Side-chain replacements in a minibinder against the exodeoxyribonuclease 7 small subunit

Starting design: SDRPREREREREDEREREREIERFEEARREFQRARRAIAKIILVFLSFMKPYIRGYIRRIAKDGGNEDELRELREFLAYLERYMEKLRSFLD

Target, from the small subunit of exodeoxyribonuclease 7: MTDEPTFEESLRALEERVNALSRGDLPLDRVLVVFEEGLSLYRRCHTILADSEQRVTKLVAAAEGLTEEPFPVE

Predicted structure:
Amino acid sequence: MTDEPTFEESLRALEERVNALSRGDLPLDRVLVVFEEGLSLYRRCHTILADSEQRVTKLVAAAEGLTEEPFPVE
Amino acid sequence: SDRPREREREREDEREREREIERFEEARREFQRARRAIAKIILVFLSFMKPYIRGYIRRIAKDGGNEDELRELREFLAYLERYMEKLRSFLD
């Protein structure tokens, strides 16, 4: 099933929540719902990017053949 | 033996590897741009959330609200402000 939104869909949905908040006309109970939805969308966007970046980093290292030693980042 | 043919194949493999690396490096740059775009959007989202939360705190305080609830909401607001500062630093 395609019930999980893509990165672009999630980002667009997050922008919609920003726009809704910017109007300043929401009742408080609605604001709390929008806040929770925005955090969920943010986490999804962040997770998709983190996973994709990690995969690309591994592919770049493999394509270079002689992988430079990664340094631990504190 | 086919040494010239073998060397030509080696050159083709190297060129293909170089093209592959370039595509992956472009993808990494796109990820960094997307990461910055997300940080900008969430920063704006949180900036609009702060006045709503402050307004809620004021209404509870006026109505004689629970002291523990007020403290927790004020601590949450302080956390949001620190997180927003991290996002600003990342964008600089």
């Amino acid at each position: 099933m395609t019930d999980e939104p893509t990165f672009e869909e999630s980002l667009r949905a997050l922008e919609e929540r920003v726009n809704a908040l910017s109007r300043g006309d929401l009742p408080l109970d609605r604001v709390l719902v929008v806040f929770e939805e925005g955090l969920s969308l943010y986490r999804r966007c962040h997770t998709i990017l983190a996973d994709s970046e990690q995969r690309v980093t591994k592919l770049v290292a493999a394509a270079e053949g002689l992988t430079e030693e990664p340094f631990p980042v504190e | 033996s086919d040494r010239p043919r073998e060397r030509e194949r080696e050159r083709e493999d190297e060129r293909e590897r170089e093209r592959e690396i370039e595509r992956f490096e472009e993808a990494r740059r796109e990820f960094q741009r997307a990461r910055r775009a997300i940080a900008k959007i969430i920063l704006v989202f949180l900036s609009f959330m702060k006045p709503y939360i402050r307004g809620y705190i004021r209404r509870i305080a006026k109505d004689g609200g629970n002291e523990d609830e007020l403290r927790e909401l004020r601590e949450f607001l302080a956390y949001l402000e620190r997180y927003m500062e991290k996002l600003r630093s990342f964008l600089d």

The starting design, a 92-residue minibinder, laid its long first helix across the target's helices. At one end, binder Ile21 and Phe24 lay near target Ala63, and binder Phe31 touched target Ser52, Glu53 and Val56. In the middle, binder Arg35 formed a salt bridge with target Glu53. Farther along, binder Phe45, Phe48, Met49 and Tyr52 covered a largely nonpolar surface around target Leu21. The binder's second helix contributed Phe76 and Tyr83. The structures and binding effects described here, however plausible, were computed and not measured.

Step 1. With Ala39Ser, Phe48Asn and Ser89Ala in place, binding was expected to increase relative to the starting design. Binder Phe48 had covered target Val18, Leu21 and Ser22, whereas the smaller, polar Asn48 touched only Leu21. Binder Ser39 grazed target Tyr42, and position 89 made no lasting contact in either form. These contacts did not explain the gain, although a large ring at 48 was evidently dispensable. All three replacements were carried forward.

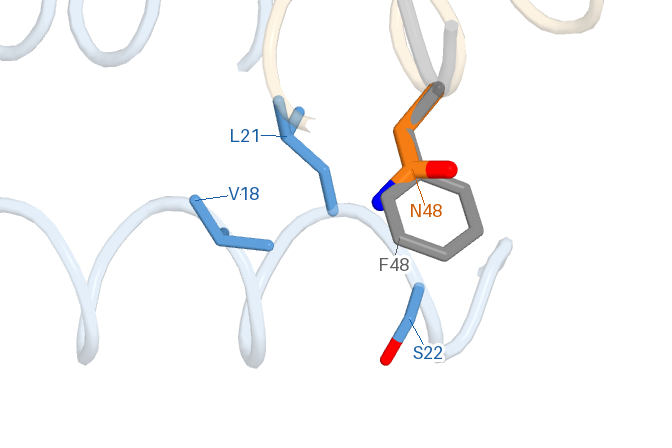
Phe48Asn beside target Val18, Leu21 and Ser22, with the old side chain gray, the new one orange and the target's residues blue. In every panel, a dashed line is a polar contact in that particular model; some don't hold up in repeat predictions, and the text doesn't count them.

Step 2. Modeling suggested that, upon Ile21Tyr and Arg35Asn, the binder lost affinity. Binder Tyr21 kept contact with target Glu64 but not Ala63. Binder Asn35, short and neutral, lost arginine's salt bridge to target Glu53 and only brushed His46 and Leu49. Losing that charge pair was a plausible cause, though the tyrosine may have contributed. The running best was unchanged.

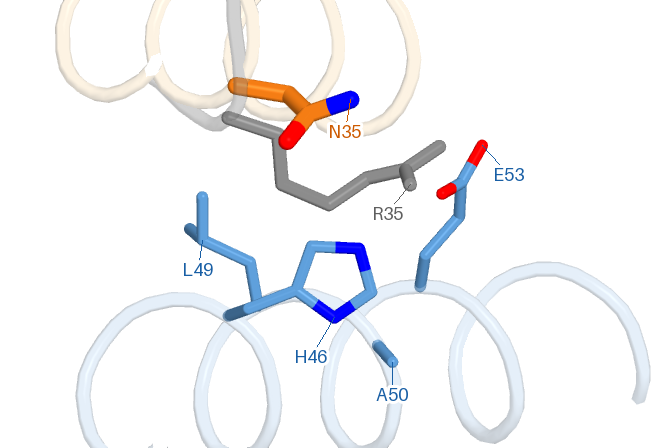
Arg35Asn with target His46, Leu49, Ala50 and Glu53.

Step 3. The Val44Ala, Tyr52Glu and Phe76Leu form was predicted to grip the target far less tightly, and no reliable complex emerged. Binder Tyr52 had hydrogen-bonded to the backbone of target Leu21, Gly24 and Asp25 while resting against Leu26 and Val31. Glutamate lacks both the ring and the donor hydroxyl, and might be repelled by target Asp25. The other replacements trimmed nonpolar side chains facing target Val18 and Phe35, so the cause remained uncertain. The variant was dropped.

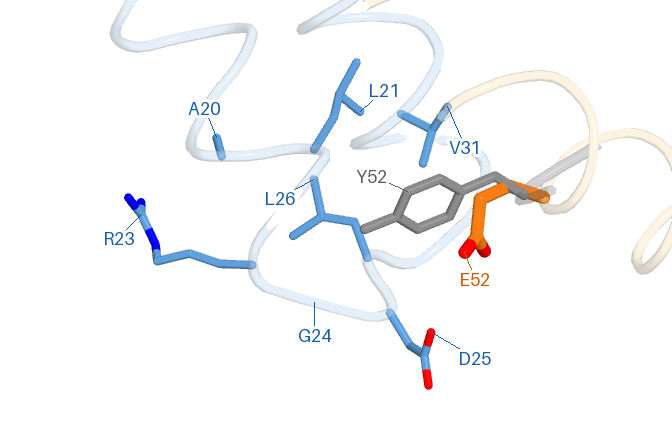
Tyr52Glu with target Leu21, Gly24, Asp25, Leu26 and Val31.

Step 4. Provided Arg28Gln and Phe31Lys were present, the predicted hold loosened drastically, leaving no dependable pose. Binder Arg28 and Phe31 had both leaned on target Glu53 and Val56. Glutamine removed a positive charge near the glutamate, while lysine put one where a nonpolar ring had met the valine. Either could have been harmful, and neither was kept.

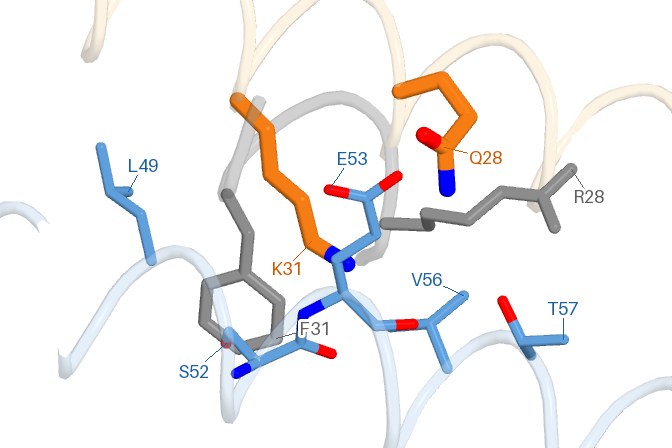
Phe31Lys and Arg28Gln near target Ser52, Glu53 and Val56.

Step 5. Phe45Val with Met49Thr probably left the binder binding far less tightly, as modeling could no longer place it with confidence. Binder Phe45 had nestled among target Arg17, Val18, Leu21, Val34, Phe35 and Gly38, with binder Met49 alongside on target Leu21, Val31 and Phe35. Valine and threonine presumably fell short of this surface, and their β-branching also suits helices less well. Both were discarded.

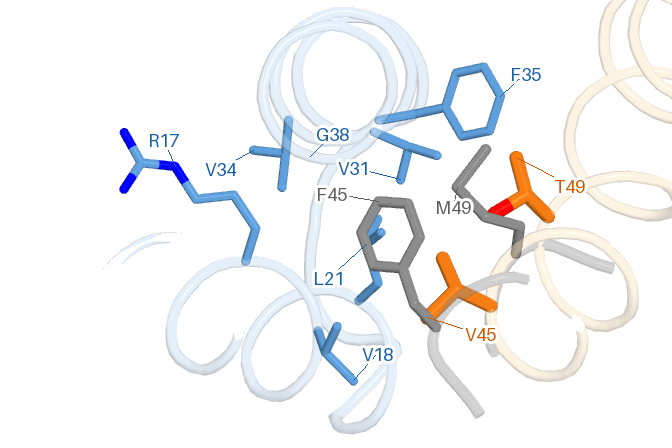
Phe45Val and Met49Thr facing target Val18, Leu21, Val31, Val34 and Phe35.

Step 6. As a result of Phe31Ile and Phe45Trp, much predicted affinity was lost, again without a trustworthy pose. Both new side chains were hydrophobic, which pointed to shape. Tryptophan may have been too large for the hollow at target Gly38, or isoleucine may have fitted poorly by target Ser52 and Val56. The running best stood.

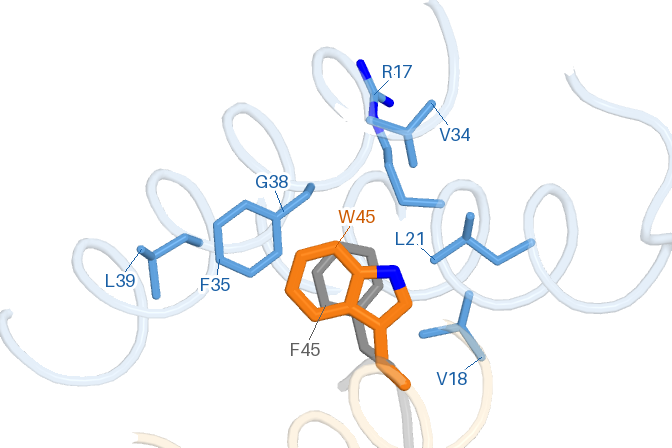
Phe45Trp among target Val18, Leu21, Val34, Phe35 and Gly38.

Step 7. Once Arg17Lys and Phe24Leu were introduced, binding was expected to increase relative to the running best. Binder Arg17 had rested on target Ala63, whereas Lys17 hydrogen-bonded to the backbone of target Leu66 and touched Thr67. Binder Leu24 met target Val56, Leu59 and Val60 just as phenylalanine had, suggesting that this aliphatic patch needed no ring. The credit could not be divided, and both replacements were carried forward.

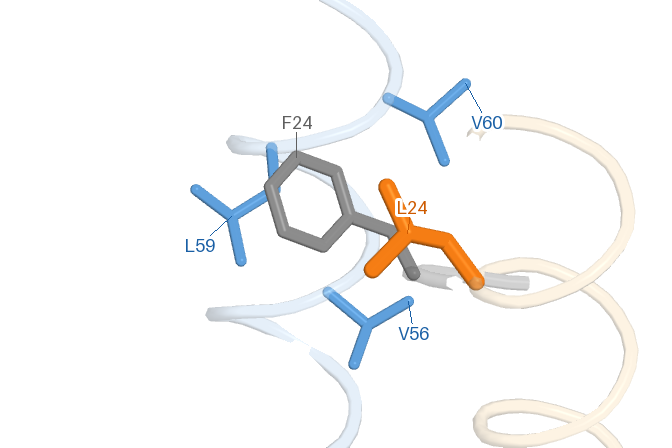
Phe24Leu against target Val56, Leu59 and Val60.

Step 8. Upon Glu14Asn, Glu25Tyr and Tyr56Ile, the binder lost affinity in the model. Binder Asn14 gave up a marginal contact with target Thr67, and binder Lys17 also left that residue. Yet binder Tyr25 gained packing on target Val60 and a hydrogen bond to Glu64, while binder Ile56 still touched target Leu28. The contacts offered no clear reason for the decline, and the variant was set aside.

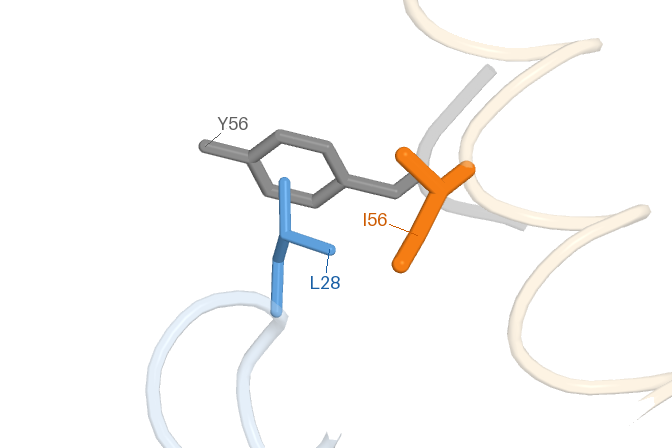
Tyr56Ile next to target Leu28.

Step 9. The Leu24Trp and Phe45Met form was predicted to grip less tightly. Binder Trp24, despite its size, lost touch with target Val56. Binder Met45 kept target Val18, Leu21 and Phe35 but lost Arg17, Val34 and Gly38, so the flexible chain seemed to fill the hollow less completely than the ring had. Neither replacement was retained.

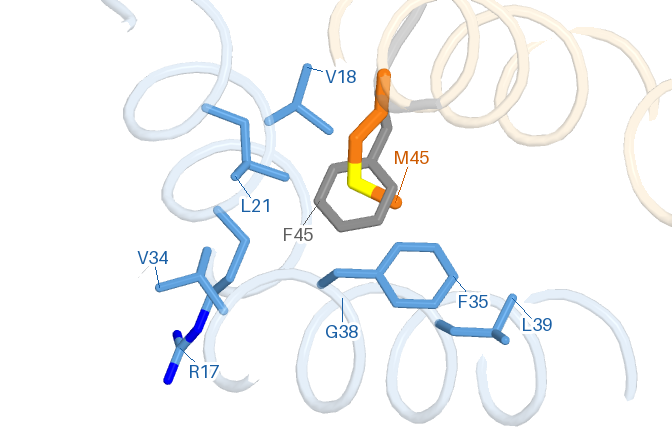
Phe45Met among target Arg17, Val18, Leu21, Val34, Phe35 and Gly38.

Step 10. With Lys17Arg and Phe45Tyr present, the computed hold loosened greatly. Binder Arg17 lost the hydrogen bond to target Leu66. Binder Tyr45 kept the ring's contacts and added hydrogen bonds to the backbone of target Val34 and Phe35. These may not have repaid the cost of burying a hydroxyl against a helix whose backbone was already paired. Because arginine had occupied position 17 in earlier running bests, tyrosine was the likelier cause. The pair was dropped.

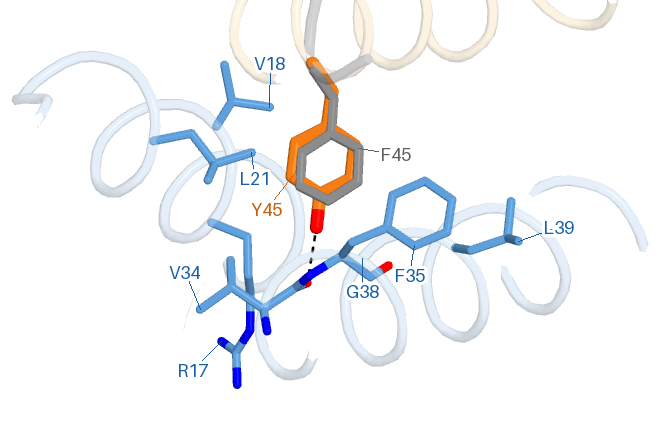
Phe45Tyr among target Val18, Leu21, Val34, Phe35 and Gly38.

Step 11. Arg35Gln with Phe45Trp left the binder binding far less tightly, according to the prediction. Binder Gln35 lost the salt bridge to target Glu53, and binder Trp45 lost target Arg17 and Val34. Nearby, binder Ile41 came away from target Leu14, and binder Asn48 from target Leu21, as though the larger ring had shifted the helix. This echoed steps 2 and 6 without separating the effects. The running best remained.

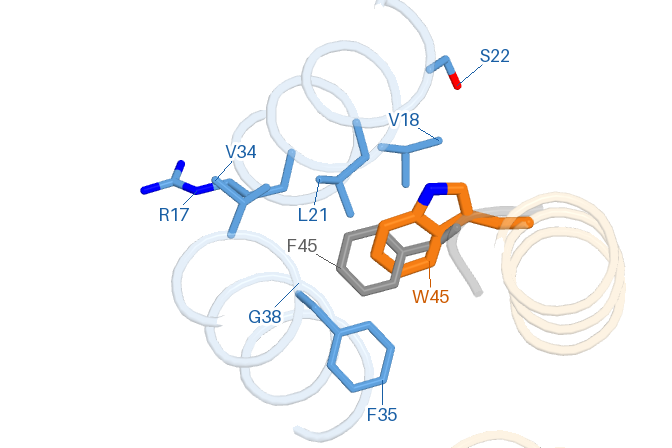
Phe45Trp with target Arg17, Val18, Leu21, Val34, Phe35 and Gly38.

Step 12. As a result of Phe31Leu and Ala34Lys, predicted affinity was gained. Binder Leu31 stayed on target Ser52 and Glu53 but released Val56. Binder Ala34 had touched only target Leu49, whereas Lys34 also reached Phe7 and formed a salt bridge with Glu8. Lysine plausibly suited this site because its hydrocarbon stem could cover nonpolar residues while its tip met the acid. Both replacements were carried forward.

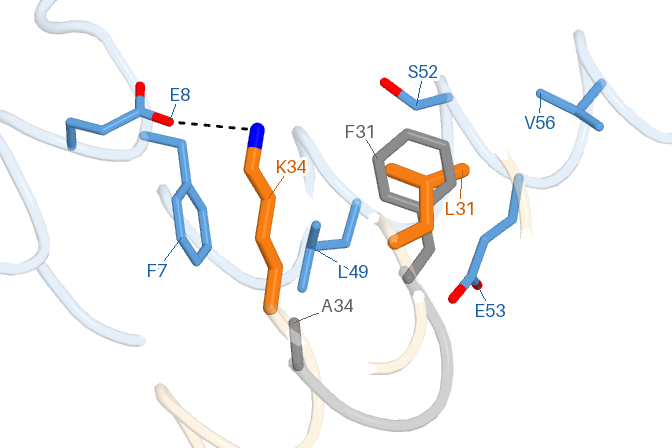
Phe31Leu and Ala34Lys with target Phe7, Glu8, Leu49, Ser52, Glu53 and Val56.

Step 13. Once Lys17Leu and Phe45Leu were introduced, binding was expected to stay about level with the running best. Binder Lys17 had by then only skimmed target Ala63, whereas Leu17 lay against Ala63, Leu66 and Thr67. Binder Leu45 lost target Leu14 and Val34 but kept the rest of the hollow, including Gly38. Leucine thus appeared tolerable at 45, although packing at 17 may have masked a cost. The pair was not adopted.

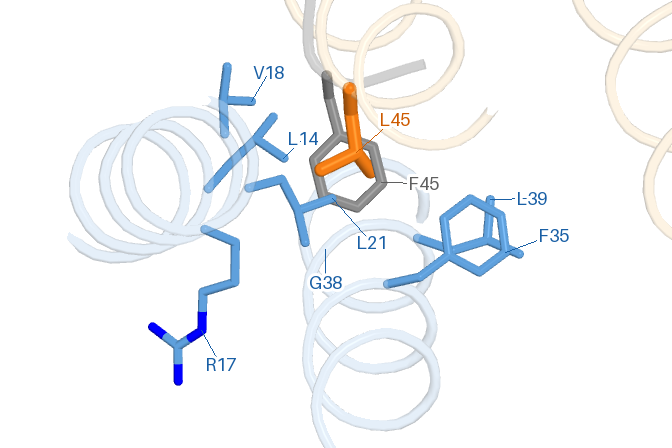
Phe45Leu among target Leu14, Arg17, Val18, Leu21, Phe35 and Gly38.

Step 14. Modeling suggested that, upon Ile42Val and Phe76Tyr, the binder roughly retained its affinity. Binder Val42 still touched target Tyr42, and binder Tyr76 still touched target Phe35. These conservative replacements apparently preserved the local packing, and the running best was unchanged.

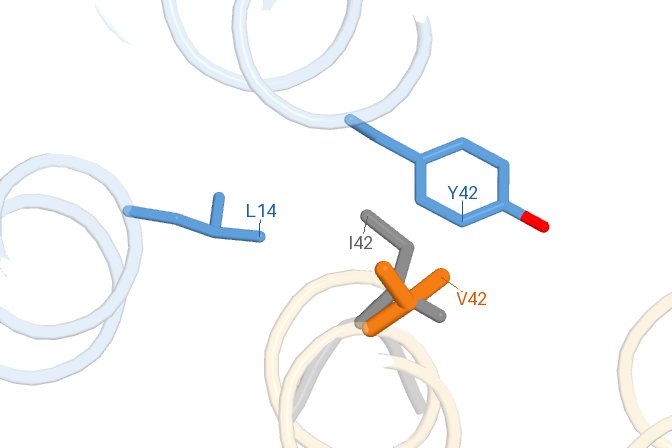
Ile42Val near target Leu14 and Tyr42.

Step 15. The Leu24Asp and Tyr83His form was predicted to grip about as tightly as the running best. Binder Asp24 gave up leucine's packing on target Leu59 and Val60, and binder His83 lost the hydrogen bond to target Tyr42. Neither found a lasting new partner, suggesting that these contacts mattered little in this design. The replacements were not kept.

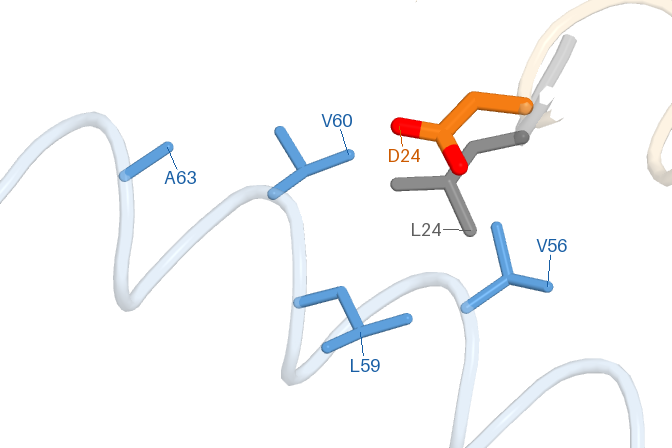
Leu24Asp opposite target Val56, Leu59, Val60 and Ala63.

Step 16. Provided Leu24Asn, Lys34His and Phe76Met were present, the predicted hold loosened. Binder His34 stayed on target Phe7 and Leu49 but lost the salt bridge to Glu8. Binder Asn24 merely grazed the patch around target Leu59, as binder Met76 did target Phe35. Since aspartate had been tolerated at 24, the lost charge pair or the lost ring at 76 seemed more likely responsible. The variant was discarded.

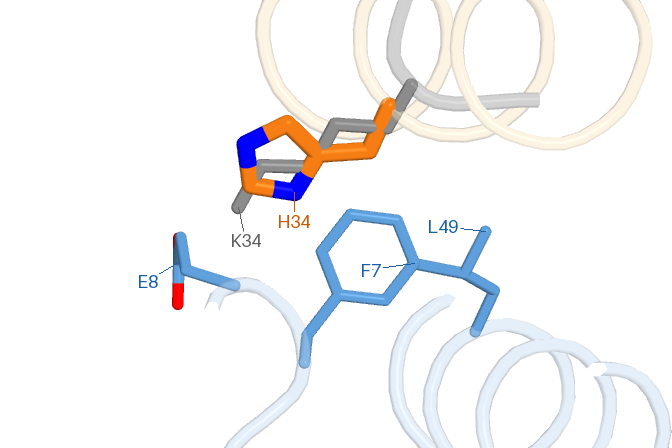
Lys34His with target Phe7, Glu8 and Leu49.

Step 17. Ile21Leu with Ile42Met left the binder binding more tightly in the model. Binder Leu21 settled onto target Ala63 and Glu64, which isoleucine had only brushed. Binder Met42 kept target Tyr42 and extended to Leu39. Binder Tyr56 also gained hydrogen bonds to the backbone of target Leu26 and Leu28. Exchanging β-branched residues for ones with bulk farther from the backbone may have improved the fit. Both replacements were kept.

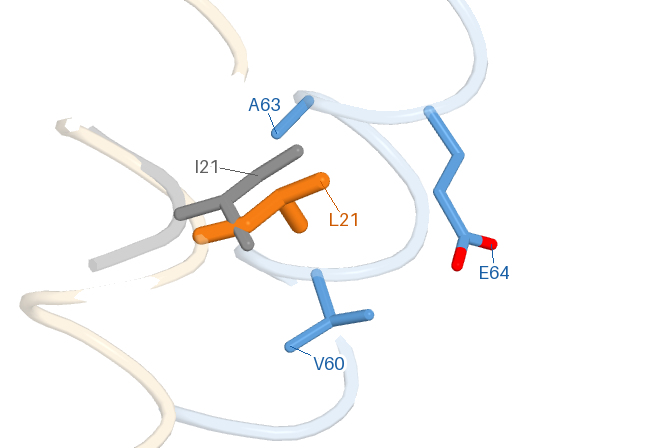
Ile21Leu beside target Val60, Ala63 and Glu64.

The best design overall combined the replacements from steps 1, 7, 12 and 17. It was predicted to bind far better than the start, with a confidently modeled interface.

Final design: SDRPREREREREDEREKERELERLEEARRELQRKRRAISKIMLVFLSNMKPYIRGYIRRIAKDGGNEDELRELREFLAYLERYMEKLRAFLD

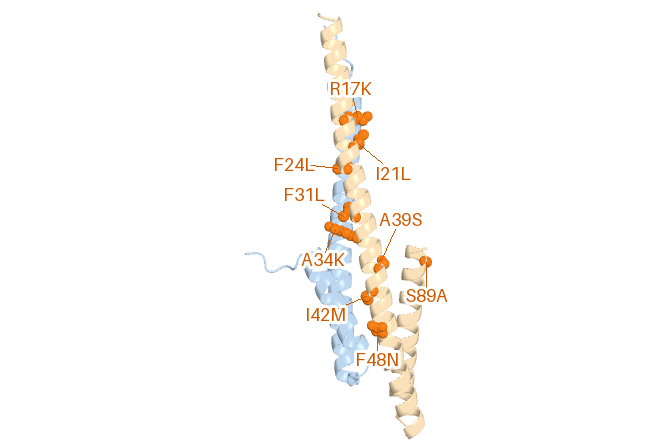
The final complex, with the target pale blue, the binder pale orange and side chains that differ from the start as orange spheres.

The predictions favored a nonpolar core flanked by specific polar contacts, although no replacement was tested alone. At the center, they favored phenylalanine at binder position 45, with leucine tolerated, in the hollow around target Val18, Leu21, Phe35 and Gly38. Binder Ile38, Ile41, Met42 and Met49 extended this packing, and an aromatic ring at 76 met target Phe35. Binder Tyr52 and Tyr56 supplied rings and hydrogen bonds at the target loop around Leu26. Long, positive side chains at binder 34 and 35 complemented target Glu8 and Glu53. Leucine served at binder 21 and 31, while 24 and 83 appeared more forgiving, and 48 needed no ring.

The predictions disfavored variants with valine, methionine, tyrosine or tryptophan at binder 45, glutamate at 52, lysine or isoleucine at 31, or uncharged substitutes for Lys34 and Arg35. They favored a close fit over added bulk or extra hydrogen bonds in the core.